# Designing a minibinder against a Chlorobiaceae protein-tyrosine-phosphatase

The target is a protein-tyrosine-phosphatase from Chlorobiaceae.

Target sequence: MKHALLFVCYENICRSPMAEGIFSRLVAEGMSHDLFTVASAGTVCSQKGEPPDSRAVSTALAHGIDISAQRARCIHDMEIDRFTKIFVMDVDNYHDVIRYGNSMSESLPVTMVADYLADSAVDTIEDPYYGTTDDFMSVYYLLSEALGNIYKELSP

Starting binder: MSELEEKILGEIIRAARVLRQKAEQIVKNYQRAVREALARGGENVLEELREAKRNYEKALAEYAKIKKRTLELLAKRIEAAIEEAEREAQ

Every structure and binding outcome here is predicted by modelling, not measured.

1. What does Val18Leu + Lys22Glu do to the starting binder? Predicted binding is far weaker, and the model cannot place the binder reliably. In the first helix, Val18 rested against target Asp127 and Tyr130, while Lys22 formed a salt bridge with target Glu126. Leucine may crowd that spot and glutamate may repel Glu126, but their effects cannot be separated.

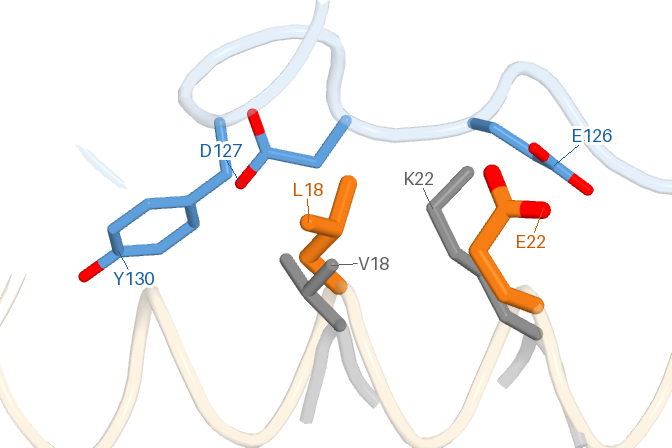
Val18Leu + Lys22Glu laid onto the earlier pose by target Glu126, Asp127 and Tyr130, with old side chains gray, new ones orange and target residues blue. These views use one predicted model apiece and draw its polar contacts as dashes; a bond that most other predictions lack is treated as absent in the text.

2. How does Arg14His + Gln21Arg fare? It comes out behind in the prediction. His14 replaces arginine's salt bridge to target Glu11 with hydrogen bonds to Glu11 and Asp127. Arg21 trades a hydrogen bond to target Asp92 for salt bridges with Asp90, Asp92 and Glu126, but approaches the target's positive Arg15, and binder Lys22 loses Glu126. Extra salt bridges need not add up to a gain.

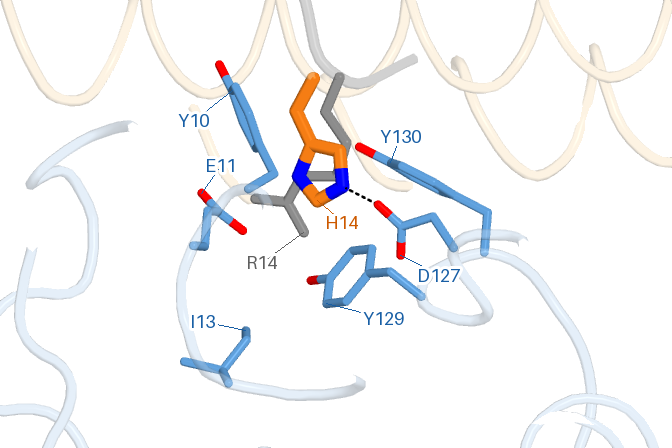
Arg14His near target Tyr10, Glu11, Asp127 and Tyr129.

3. What follows from Lys28Tyr, farther along the first helix? Predicted binding is weaker. Lysine paired with target Asp123, whereas the uncharged tyrosine finds no lasting partner. The lost salt bridge is the likely cost, even though binder Arg14 gains a hydrogen bond to target Tyr129.

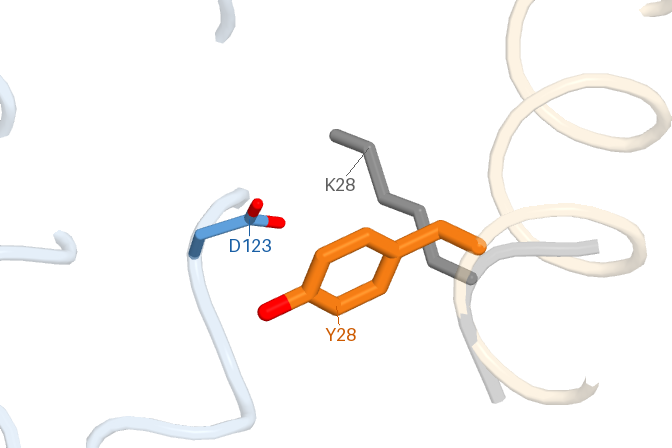
Lys28Tyr beside target Asp123.

4. What about Glu6Arg + Arg77Lys? The prediction is about level, so the starting design stays. Binder Glu6 only grazed target Cys45 and Ser46, and Arg6 holds no contact. On the second helix, Lys77 keeps arginine's packing and hydrogen bond with target Tyr129, suggesting that either long, positive side chain serves here.

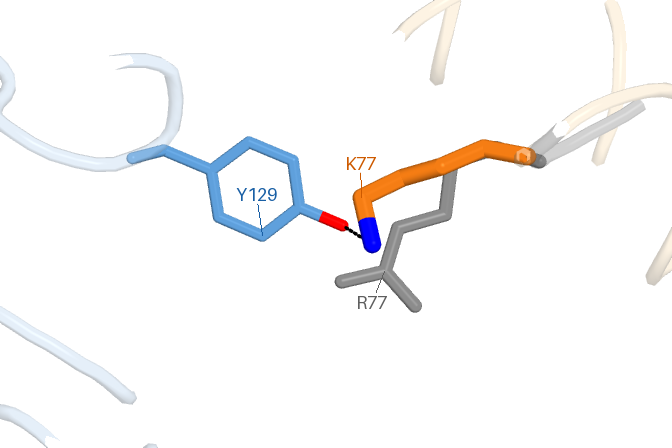
Arg77Lys beside target Tyr129.

5. Where does Arg14Tyr leave the binder? It comes out behind in the prediction. The ring lies against target Tyr10, Glu11, Asp127 and Tyr129 and hydrogen-bonds to Asp127. However, the salt bridge to Glu11 goes, as does binder Gly10's backbone hydrogen bond to target Tyr10. Having no polar bond from position 14 to Glu11 may be the drawback.

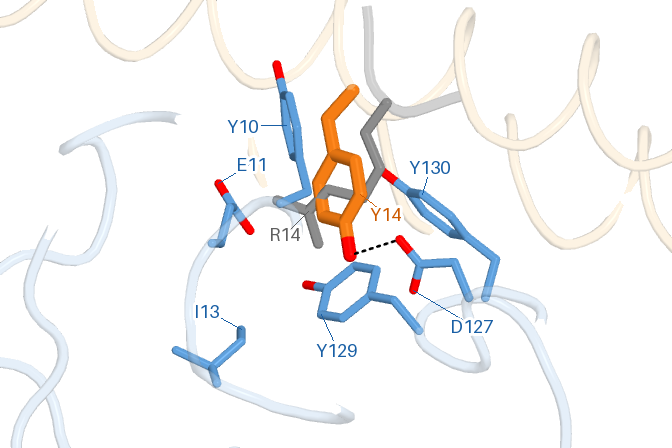
Arg14Tyr among target Tyr10, Glu11, Asp127 and Tyr129.

6. What happens with Glu6Asp + Lys28Tyr? Predicted binding is weaker. Neither new side chain keeps hold of the target, and the salt bridge to target Asp123 is again missing. Since Lys28Tyr alone gave a similar result in round 3, it probably accounts for this one.

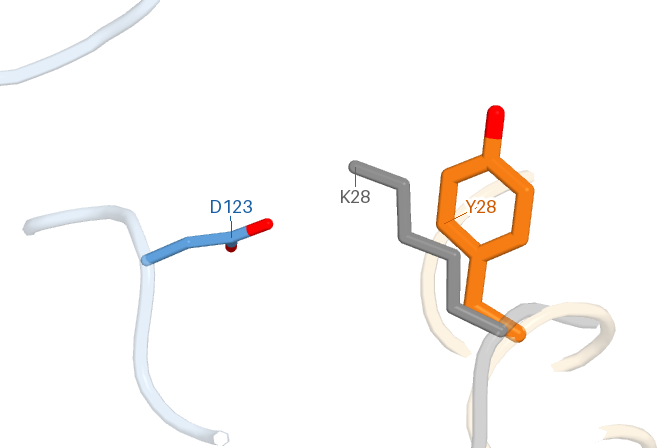
Lys28Tyr next to target Asp123.

7. How does Arg14His do alone? It comes out ahead in the prediction and becomes the best design so far. Histidine gives up the salt bridge but hydrogen-bonds to both target Glu11 and Asp127, while still nestling against Tyr10 and Tyr129. A compact ring with two polar nitrogens seems to suit this acidic, aromatic site. The binder's own Glu11 also gains hydrogen bonds to target Tyr129 and Tyr130. This points to Gln21Arg as the liability in round 2.

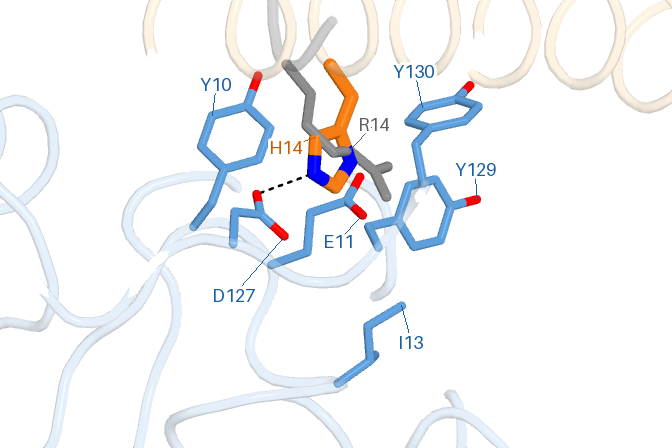
Arg14His among target Tyr10, Glu11, Asp127 and Tyr129.

8. With His14 in place, what does Gln21Asn + Leu74Ile do? Predicted binding is much weaker. In the His14 design, Gln21 hydrogen-bonds to target Asp90 and Asp92, but the shorter asparagine reaches only Asp92, and binder Arg17 loses its salt bridge there. Ile74 touches target Tyr130 as leucine did. The contacts cast suspicion on Asn21, though neither mutation is tested alone.

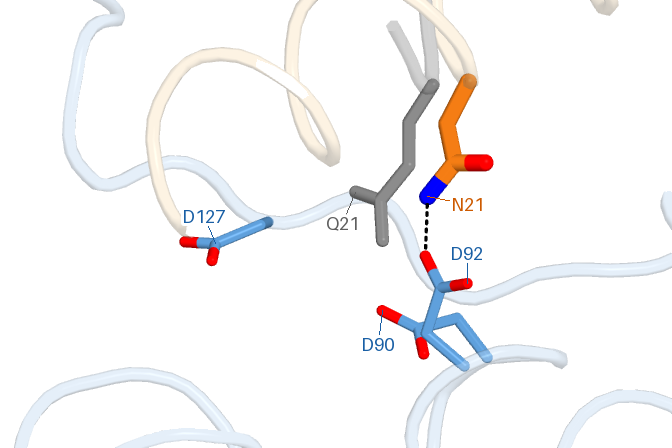
Gln21Asn near target Asp90 and Asp92.

9. What is the effect of Gly10Gln? Predicted binding is essentially unchanged, and the mutation is not kept. Gly10 has no stable contact in the His14 design, whereas glutamine hydrogen-bonds to target Tyr10 and leans on Ser46. The contacts do not explain why this brings no gain.

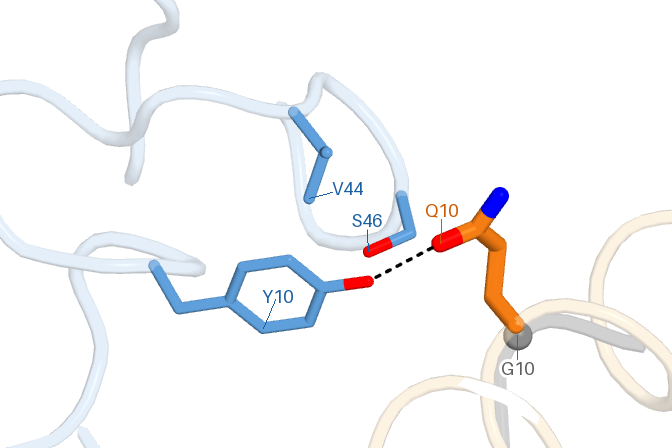
Gly10Gln near target Tyr10, Val44 and Ser46.

10. How does the binder respond to Glu11Tyr + Leu73Glu? Predicted binding is stronger, and both mutations join His14 in the best design so far. Position 11 leaves target Tyr129 and Tyr130 to lie against Ser46 and hydrogen-bond to Gln47. Glu73 stays against target Tyr130, as leucine was. Binder Lys7 now meets target Ser46 and Gly10 regains its backbone bond to target Tyr10, although the salt bridges from Arg17 to target Asp92 and Lys22 to target Glu126 lapse. A wider grip on the Ser46 loop may help, but neither mutation can take sole credit.

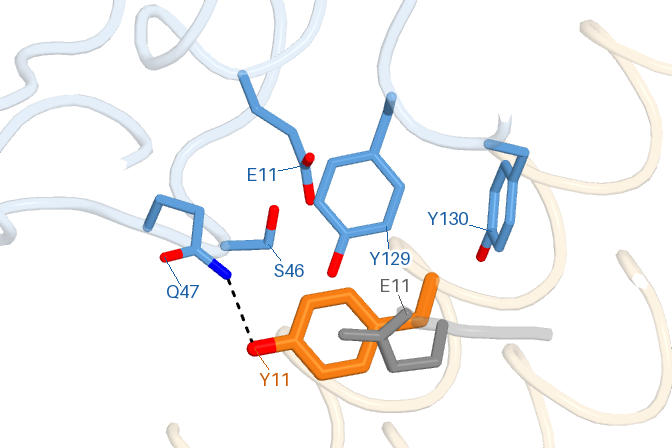
Glu11Tyr with target Ser46, Gln47, Tyr129 and Tyr130.

11. What comes of Lys7Leu + Arg77Tyr? The variant falls far behind in the prediction. Leu7 loses lysine's contact with target Ser46. Tyr77 keeps the hydrogen bond to target Tyr129 and adds packing on Tyr130, but cannot make the salt bridge that Arg77 now forms with target Glu11. Either loss could matter.

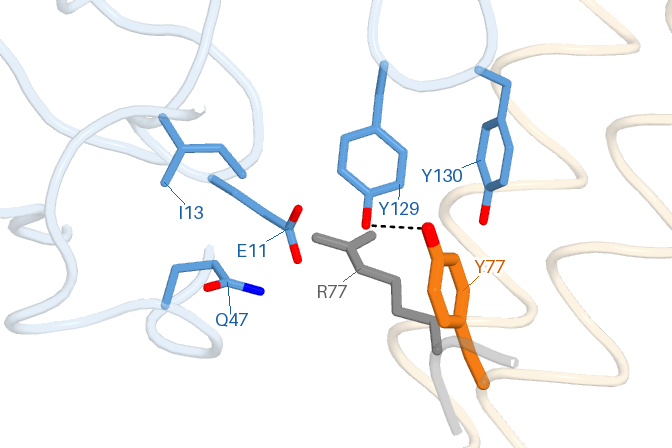
Arg77Tyr near target Glu11, Tyr129 and Tyr130.

12. What does Tyr63Phe do in the second helix? The prediction hardly moves, and Tyr63 stays. Neither ring makes a lasting contact with the target, so removing the hydroxyl presumably leaves the interface alone.

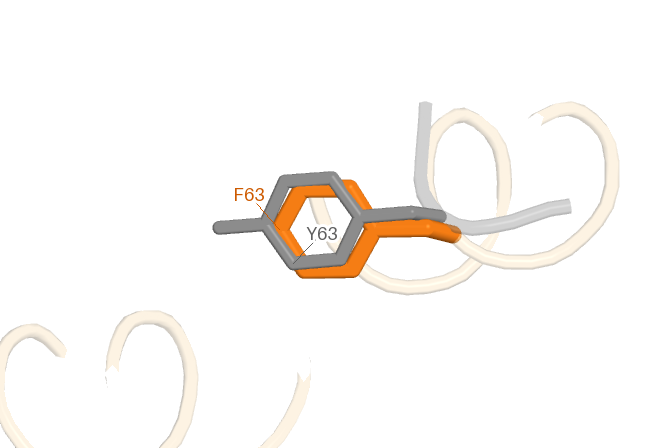
Tyr63Phe, with no target residue close enough to draw.

13. And Arg77Met? Predicted binding is much weaker. Methionine still rests on target Tyr129 but forms neither the hydrogen bond to it nor the salt bridge to target Glu11. Binder Lys7 and Tyr11 also lose their links to target Ser46 and Gln47. With lysine tolerated and both uncharged replacements faring badly, positive charge appears to be what position 77 needs.

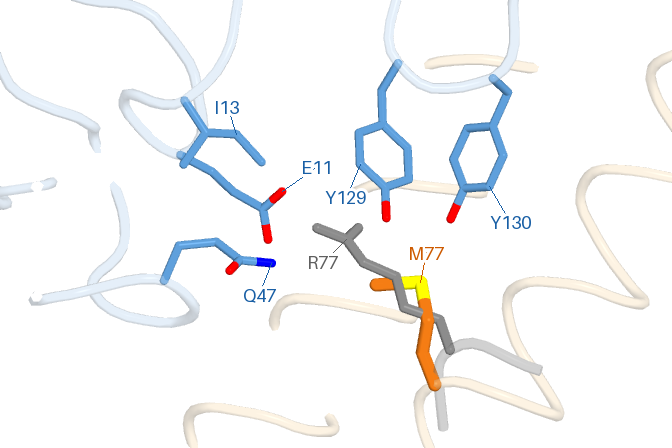
Arg77Met near target Glu11 and Tyr129.

14. What is the result of His14Glu + Lys22Arg? It lands far behind in the prediction, with no dependable binding pose. His14 hydrogen-bonded to target Glu11 and Asp127, so a glutamate there would probably be repelled by both. Lys22 only brushed target Glu126 in this design and arginine keeps its charge, making Glu14 the likelier, though unproven, cause.

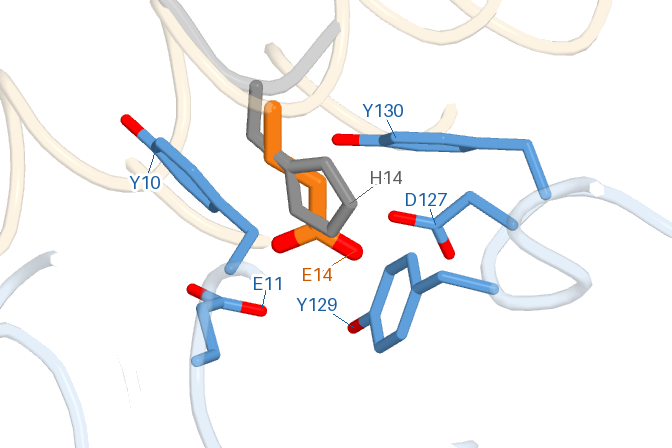
His14Glu laid onto the earlier pose among target Tyr10, Glu11, Asp127 and Tyr129.

15. How does Gly10Gln fare with Tyr11 and Glu73 present? It comes out ahead in the prediction and is kept. The backbone hydrogen bond to target Tyr10 survives, while the new side chain lies against Val44 and Ser46 and hydrogen-bonds to the Ser46 backbone. Binder Lys22 also regains target Glu126. The mutation made no difference in round 9, so the intervening changes may have positioned glutamine to use this loop.

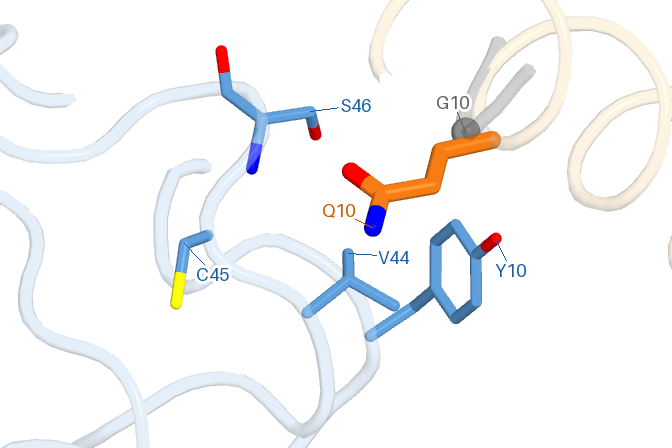
Gly10Gln beside target Tyr10, Val44 and Ser46.

16. What does Arg20Pro do? Predicted binding is far weaker. Arginine's salt bridge to target Asp92 disappears, and proline makes no steady contact in its place. Lacking a backbone NH, proline may also distort the first helix, which carries most of the interface.

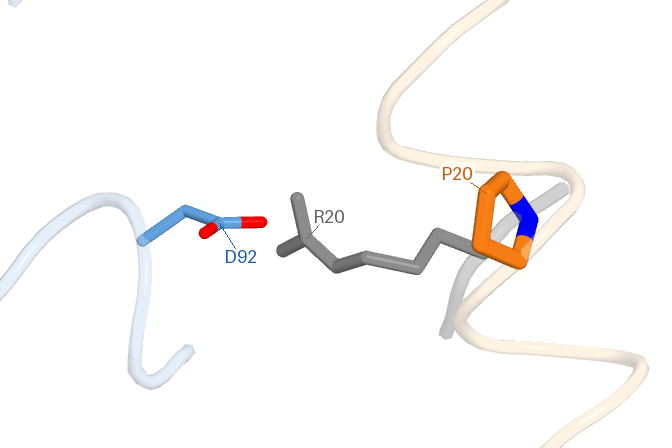
Arg20Pro beside target Asp92.

The best design overall comes from round 15. It carries Gly10Gln + Glu11Tyr + Arg14His + Leu73Glu, and its predicted binding is far stronger than the starting binder's, with a confidently modelled interface.

Final binder: MSELEEKILQYIIHAARVLRQKAEQIVKNYQRAVREALARGGENVLEELREAKRNYEKALAEYAKIKKRTLEELAKRIEAAIEEAEREAQ

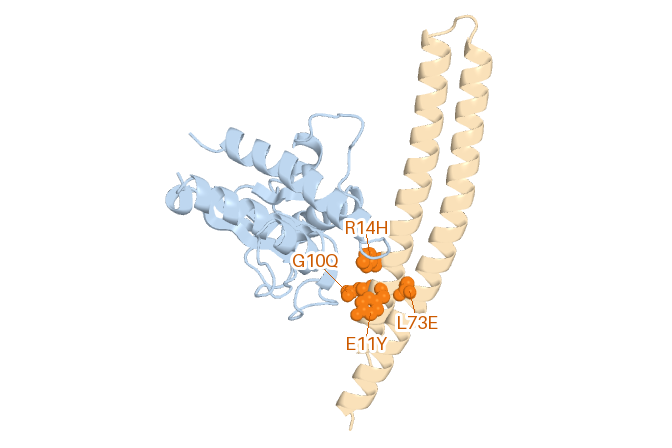
The whole final complex, with the target pale blue, the binder pale orange and side chains that differ from the start as orange spheres.

The predictions favor a binder that meets this target's acidic, tyrosine-rich loops with positive and hydrogen-bonding side chains. At the center, they prefer histidine at binder position 14, linking target Glu11 and Asp127. They favor positive charge at positions 77, 20 and 28, facing target Glu11, Asp92 and Asp123 respectively, and glutamine at 21, by target Asp90 and Asp92. Binder Gln10, supported by Lys7 and Tyr11, holds the target's Val44 to Gln47 loop. Binder Ala15, Val18, Thr70 and Glu73 cover target Tyr130, while Arg17 and Lys22 pair with target Asp96 and Glu126, though none of these six is tested alone.

The predictions argue against tyrosine at 14 or 28, an uncharged residue at 77 and proline at 20. With less certainty, since these come only in paired mutations, they also discourage glutamate at 14 or 22, leucine at 18, and arginine or asparagine at 21.